The target is an FCP1 homology domain-containing protein from Ignavibacteriota.

Target sequence: MKILLDIDDTALITKDRGKTWSEHPLLRALINQYDVVLYSGNPEIAKYHKEWKTKGYIPKGSDYLPKAEVLIDNDSDLWKETVEVKKCYKSIDSFLKSTRKQK

Starting minibinder: SLRIFLIRLIRALMQLFLEGRLTEEGVIELVRDFFRENGLPERLGEVVIEKIRRSEDFKEYLALFEKFGFKRPQKVFKPVVRAAYRTLKAN

Predicted structure:
């Protein structure tokens, strides 16, 4: 299963309005379990791709039409218009909860 | 088409950021230029600008970007792209 994953407020979480950021506690589990491609406007997207060893990355604004099964993005209502996906989730948590229902 | 315009707008905003011009005035000028350069009605560009000026998200994230030097320009882009999307989709 291929997943497009946003960085800010999705893979990285802030509790102080963007002054500091930490990895979502389930980020590494998501990346290890699924084919994750970063889809973000974060200018450090290539750095996070290398650090997290994702399958790839696509900057928001590229000409390439991203295609996947799932988009995980806290602003998926907007960003779903720029991709071709079957389903959207606003968080890693909500996506992983949806996969438990299939057991 | 709407997707293409949104992608072009995102690219223009990223360029504005890289040039050190991601400011309220820079964004307003960018929106006007974007509508003109893409053959979109200039009237709709002014509607987008009004939506941006009234956006609390735009005010908040732009102030954070300017005051604290945060390197997350995509949070400033979002209300701009949303305003353009809603205006173009409605017309």
């Amino acid at each position: 299963m291929k997943i497009l994953l946003d960085i800010d407020d999705t893979a990285l979480i802030t509790k102080d309005r963007g002054k500091t950021w930490s990895e979502h506690p389930l980020l590494r589990a998501l990346i290890n379990q699924y084919d994750v491609v970063l889809y973000s406007g974060n200018p450090e997207i290539a750095k996070y791709h290398k650090e997290w060893k994702t399958k790839g990355y696509i900057p928001k604004g590229s000409d390439y039409l991203p295609k996947a099964e799932v988009l995980i993005d806290n602003d998926s209502d907007l960003w779903k218009e720029t991709v071709e996906v079957k389903k959207c989730y606003k968080s890693i948590d909500s996506f992983l909860k949806s996969t438990r229902k299939q057991k | 088409s709407l997707r293409i315009f949104l992608i072009r707008l995102i690219r223009a905003l990223m360029q504005l950021f890289l040039e050190g011009r991601l400011t309220e005035e820079g964004v307003i000028e960018l929106v006007r230029d974007f509508f003109r350069e893409n053959g979109l009605p200039e009237r709709l560009g002014e509607v987008v600008i009004e939506k941006i000026r009234r956006s609390e998200d735009f005010k908040e994230y732009l102030a954070l970007f300017e005051k604290f030097g945060f390197k997350r320009p995509q949070k400033v882009f979002k209300p701009v792209v949303r305003a353009a999307y809603r205006t173009l989709k409605a017309n």

Every structure and effect described here is computed by a predictive model, and no binding has been measured.

Round 1 makes the swap R3E in the starting design, the first template, and is predicted to weaken binding greatly. Binder Arg3, in helix 1, rests against target Leu65 and Thr82, whereas the glutamate variant cannot be placed reliably. A negative charge may be unwelcome so near the target's Asp63 and Glu81.

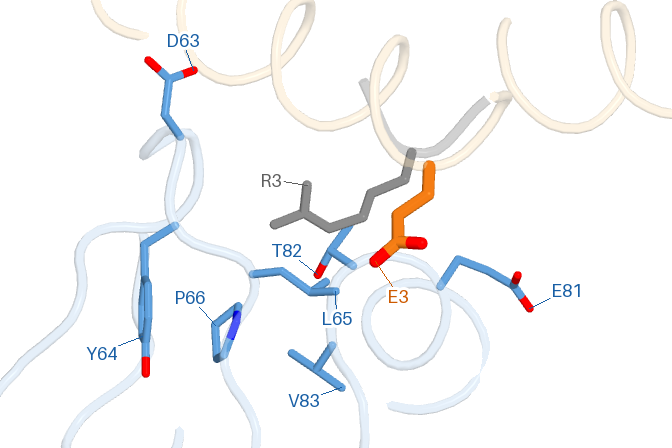
R3E, with the old side chain in gray, the new one in orange and target residues, including Leu65 and Thr82, in blue. In every panel, a dashed line is a polar contact in that particular model; the description keeps to bonds found in a majority of the models.

Round 2 tries R11I, which is expected to give a weaker binder. Arg11 in helix 1 forms a salt bridge with target Asp63 and a hydrogen bond to the backbone of target Gly61. Isoleucine's side chain can make neither, which probably explains why the model settles on no clear complex.

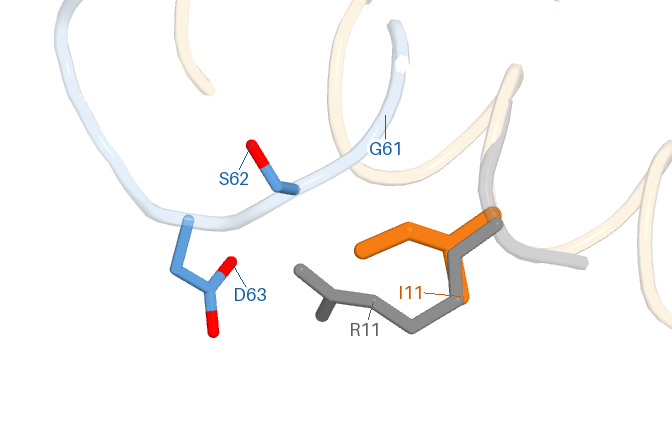
R11I beside target Gly61, Ser62 and Asp63.

In round 3, R3D/R72T makes the design less likely to bind, by the model. Besides Arg3, it replaces the binder's loop residue Arg72, which pairs with target Asp8 and leans on target Trp21. The variant's position is uncertain, and the two effects cannot be separated, though an acid at position 3 echoes round 1.

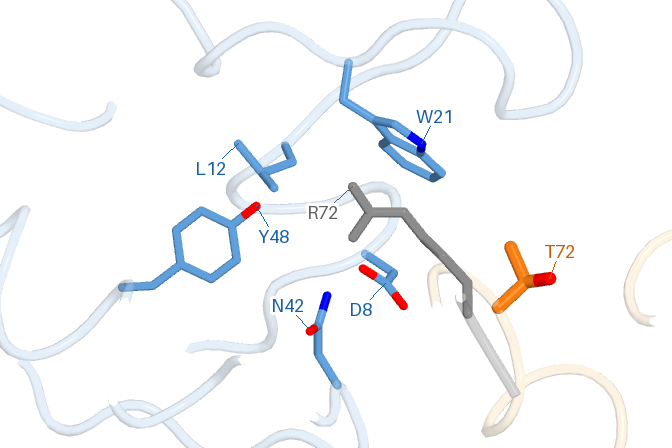
R72T with target Asp8, Trp21 and their neighbors.

Round 4, R8K/K75R, leaves predicted binding about the same. Binder position 8 has no lasting contact with either side chain. In helix 5, Arg75 keeps the lysine's salt bridge to target Asp9 and also reaches target Trp21, while binder Lys78 loses its bridge to target Asp75. Gain and loss may cancel.

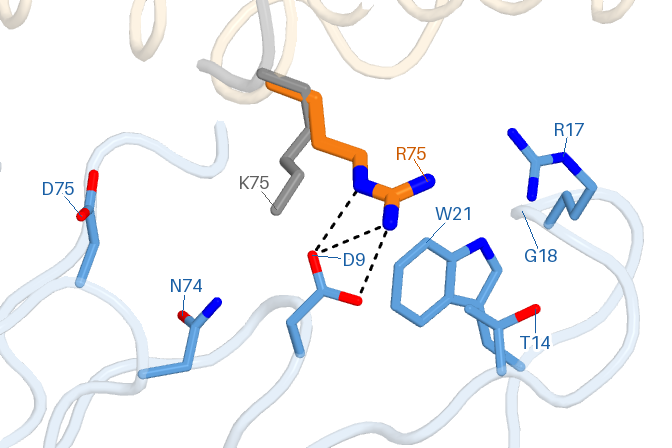
K75R among target residues including Asp9, Trp21 and Asp75.

With Q74D/A83F, round 5 is about as likely to bind as the template, by the model. Binder Gln74 hydrogen-bonds to target Asp8 and lies against Gly41 and Asn42. Aspartate gives up that bond and puts a negative charge near target Asp6 and Asp8, while binder position 83 stays out of the interface. The contacts do not explain why this is tolerated.

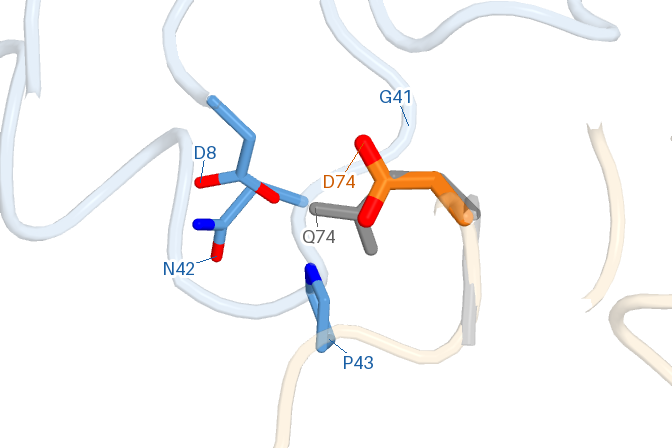
Q74D facing target Asp8, Gly41, Asn42 and Pro43.

Round 6 combines F70Y/Q74I, with little change in expected binding. Binder position 70 loses its contact with target Gly18. Ile74 gives up the hydrogen bond to target Asp8 but sits against target Gly41 and Trp79, so nonpolar contact may compensate in this setting.

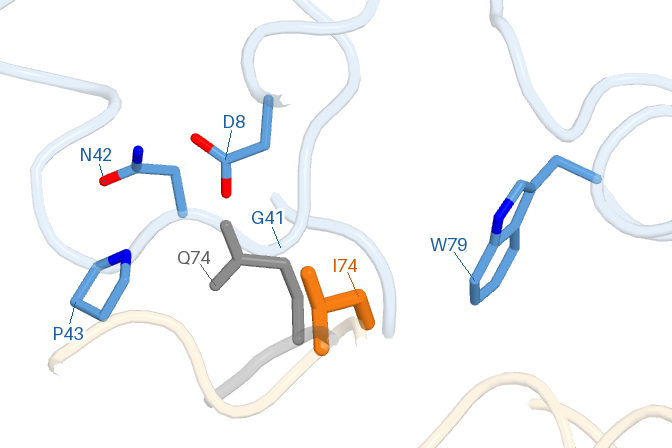
Q74I with target residues including Asp8, Gly41 and Trp79.

Round 7 tests R72G, and predicted binding holds roughly steady. Glycine removes the arginine's contacts with target Asp8 and Trp21, but binder Lys75 now meets Trp21 and may partly stand in. The starting design is still the template.

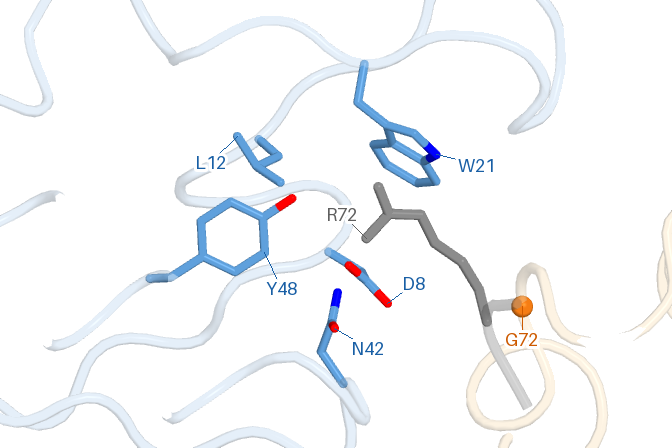
R72G near target Asp8, Trp21 and Asn42.

Round 8, Y61K/F70V, is predicted to boost binding greatly and becomes the template. Binder position 61, in helix 4, has no stable contact before or after, and the loop's Val70 drops the contact Phe70 makes with target Gly18. The gains lie elsewhere: binder Met14 meets target Gly41, and binder Gln74 adds hydrogen bonds to target Asp6 and Lys60. The binder may be seating differently, but neither swap can be credited alone.

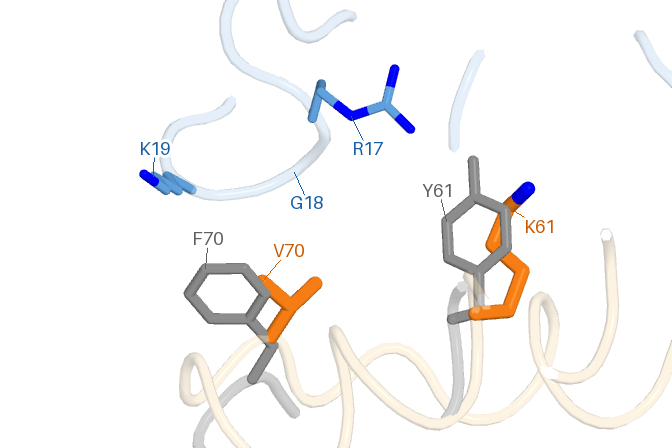
Y61K/F70V with target Arg17, Gly18 and Lys19.

In round 9, I10Q is predicted to strengthen binding, and it is carried forward. Gln10 in helix 1 touches the same target residues as isoleucine: Lys60, Gly61 and Trp79. An amide may suit this partly polar patch better. Binder Leu6 gains contact with target Leu78 and Glu81, and binder Arg3 bonds to the backbone of target Asp63, although binder Met14, Phe17 and Arg72 lose some packing.

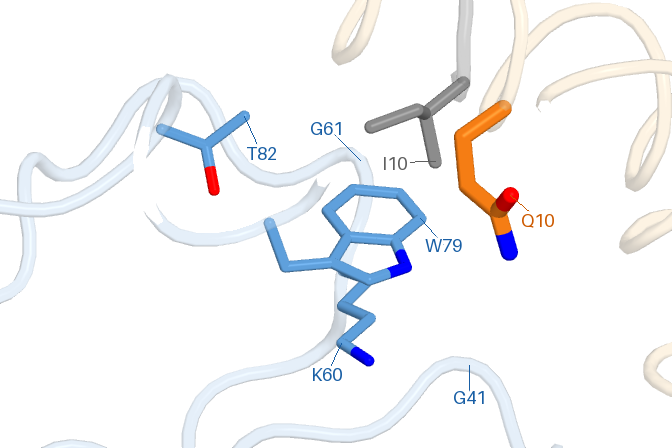
I10Q among target residues including Lys60, Gly61 and Trp79.

Round 10 applies R72G to this template and is predicted to diminish binding. The contacts with target Asp8 and Trp21 vanish again, and this time binder Gln74 also parts from target Asp8 and Asn42. New contacts, including a salt bridge from binder Arg82 to target Asp77, apparently do not compensate. A swap that is neutral in one template can be costly in another.

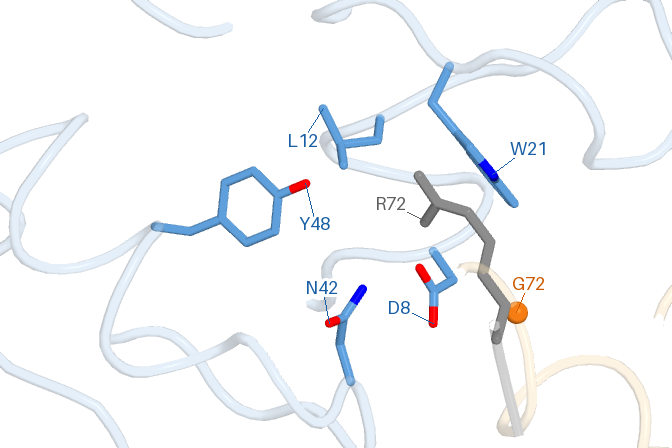
R72G with target Asp8, Trp21 and Asn42.

Round 11, R11P/L64P, is expected to yield a much weaker binder. Arg11's links to target Gly61 and Asp63 are removed, as is the leucine that rests on target Lys19, and no dependable complex emerges. Both prolines fall within helices, where they interrupt backbone hydrogen bonding, so the fold itself may suffer.

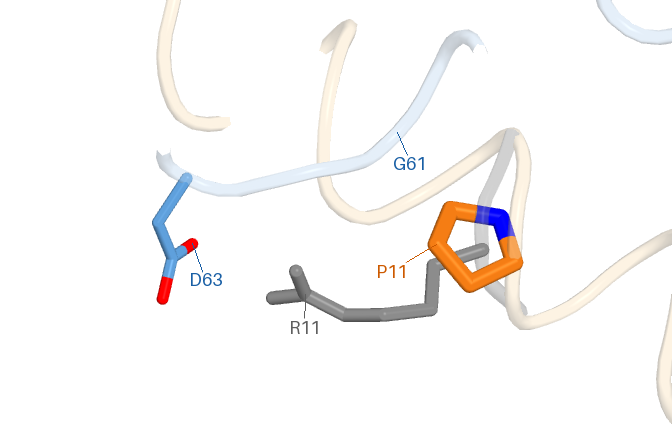
R11P opposite target Gly61 and Asp63.

Round 12 introduces F68V/P73D, and by the model the design is far less likely to bind. Val68 in helix 4 loses the phenylalanine's contact with target Lys19. Asp73 still touches target Pro43, but sets a charge against a nonpolar ring. Target Asp8 also trades its hydrogen bond with binder Gln74 for a salt bridge with binder Lys75. Either swap could be responsible.

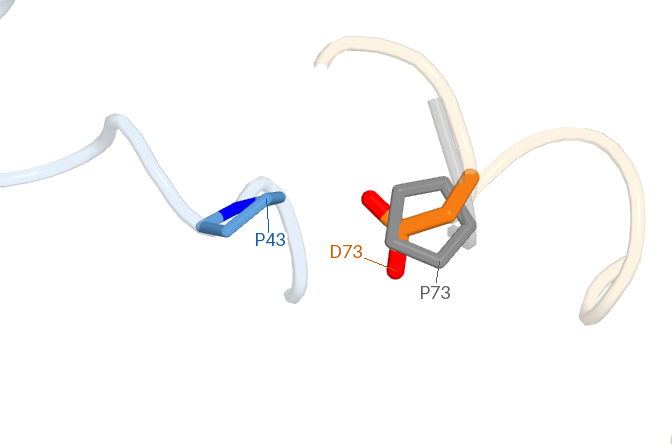
P73D next to target Pro43.

R11K, in round 13, is predicted to weaken binding. Lysine keeps the positive charge, yet only grazes target Gly61 and makes neither the backbone hydrogen bond nor the bridge to target Asp63. Together with round 2, this suggests that the site needs arginine's reach and its branched set of hydrogen-bond donors.

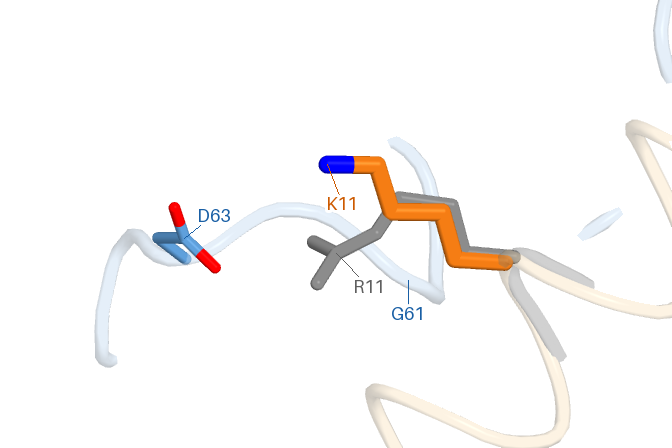
R11K beside target Gly61 and Asp63.

Round 14 makes the swap R72P, which is predicted to diminish binding sharply. Proline still touches target Asp8 and Trp21 but cannot form the salt bridge, and binder Gln74 leaves target Asp8 and Asn42, as in round 10. In this template, both glycine and proline may alter how the loop presents the start of helix 5.

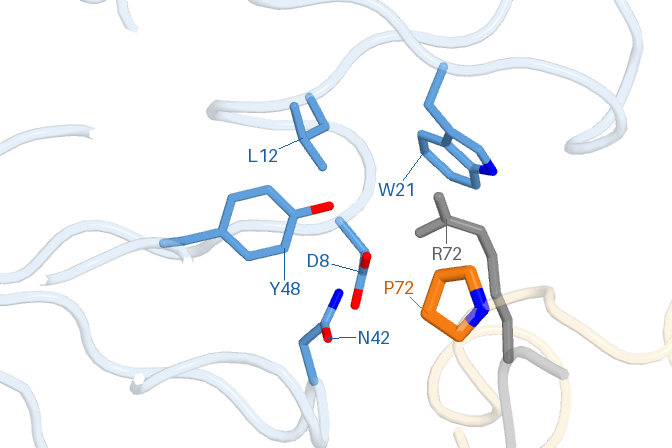
R72P near target Asp8, Trp21 and Asn42.

Round 15, P73A, is expected to give a stronger binder and becomes the template. Alanine keeps the contact with target Pro43, which binder Phe17 and Val70 now join, and binder Leu6 reaches target Trp79. The gain comes even though target Asp8 loses its salt bridge to binder Arg72 and its hydrogen bond to binder Gln74. A small, uncharged residue may let the binder close around Pro43.

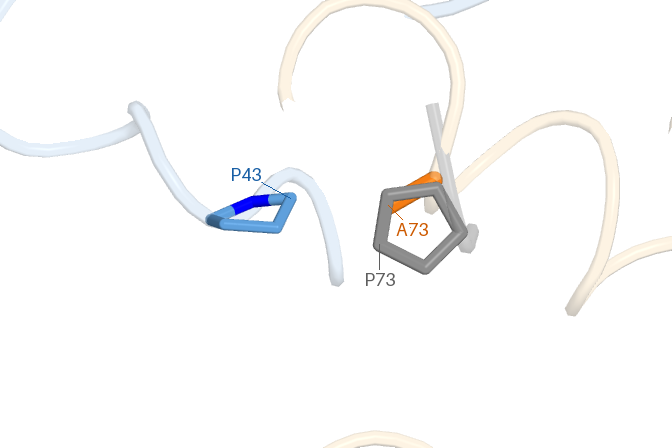
P73A next to target Pro43.

In round 16, Q74I is predicted to weaken binding greatly. Isoleucine touches target Asp8, Gly41 and Asn42 just as glutamine does. Elsewhere, binder Leu6 leaves target Trp79 and binder Lys71 loses its bridge to target Glu44, while binder Lys75 gains one to target Asp8. Since isoleucine is tolerated in round 6, any mismatch with this polar patch seems to depend on the surrounding sequence.

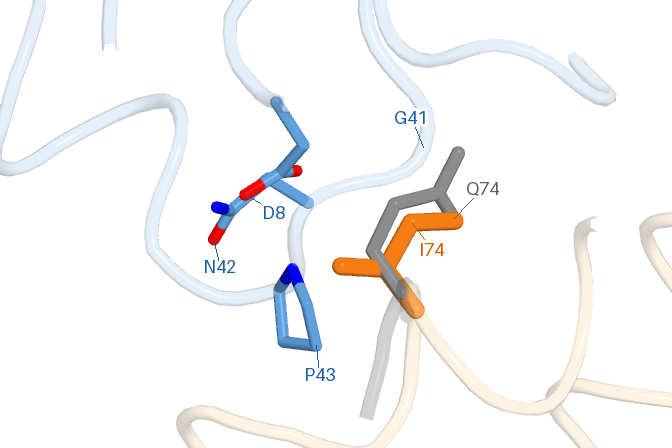
Q74I facing target Asp8, Gly41, Asn42 and Pro43.

Round 17 brings Q74N/K75G, which is more likely to bind, by the model, and is kept. Binder Asn74 retains the packing on target Asp8, Gly41 and Asn42 and restores a hydrogen bond to Asp8. Gly75 only brushes that aspartate, giving up the lysine's bridge to target Asp9 and its contact with target Trp21. The shorter amide may fit better, or glycine may let the backbone adjust, but neither swap is tested alone.

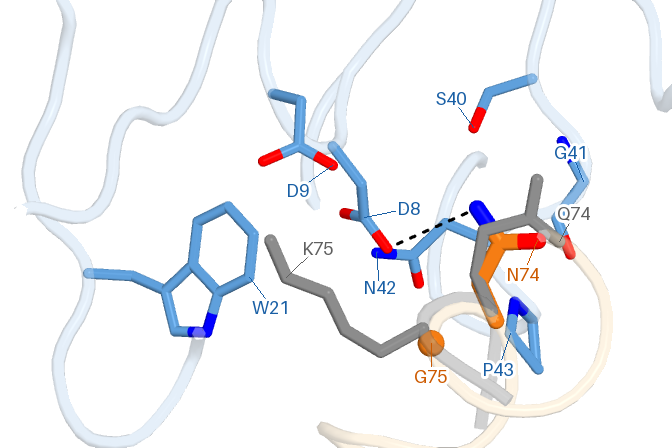
Q74N/K75G with target residues including Asp8, Asp9, Trp21 and Asn42.

The best design overall carries I10Q/Y61K/F70V/P73A/Q74N/K75G and is expected to be a much stronger binder than the start.

Final sequence: SLRIFLIRLQRALMQLFLEGRLTEEGVIELVRDFFRENGLPERLGEVVIEKIRRSEDFKEKLALFEKFGVKRANGVFKPVVRAAYRTLKAN

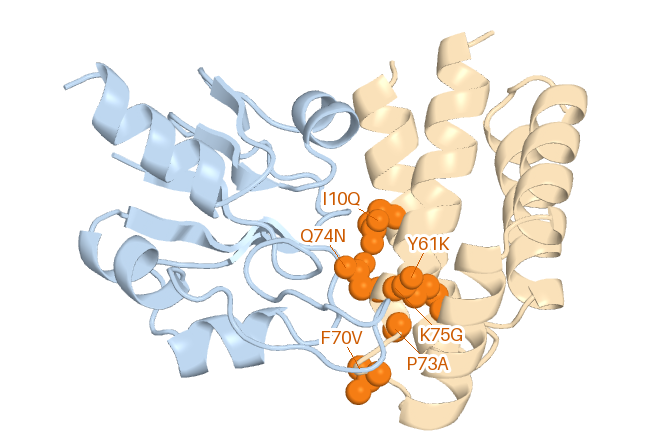
The final complex, with the target in pale blue, the binder in pale orange and the side chains that differ from the start as orange spheres.

Against this target, the predictions favor a helix 1 with arginine at position 11 to engage target Gly61 and Asp63, where even lysine falls short. They prefer Arg3 to an acid near target Thr82, and Gln10 to isoleucine against target Lys60 and Trp79. In the final model, binder Leu6 and Tyr85 cover target Leu78 and Glu81, and binder Glu60, Lys71, Lys78 and Arg82 pair with target Arg17, Glu44, Asp9 and Asp75, respectively, though no swap tests these positions.

Around the loop and the start of helix 5, the predictions favor alanine at 73 within a nonpolar cluster on target Pro43, and an amide at 74 facing target Asp8. Lys61 with Val70, and Asn74 with Gly75, are supported only as pairs. The model argues against prolines at 11 and 64 together, against F68V/P73D and, in the later templates, against glycine or proline at 72 and isoleucine at 74. Tolerance in this region shifts with the template, so a swap that looks neutral deserves another check whenever its neighbors change.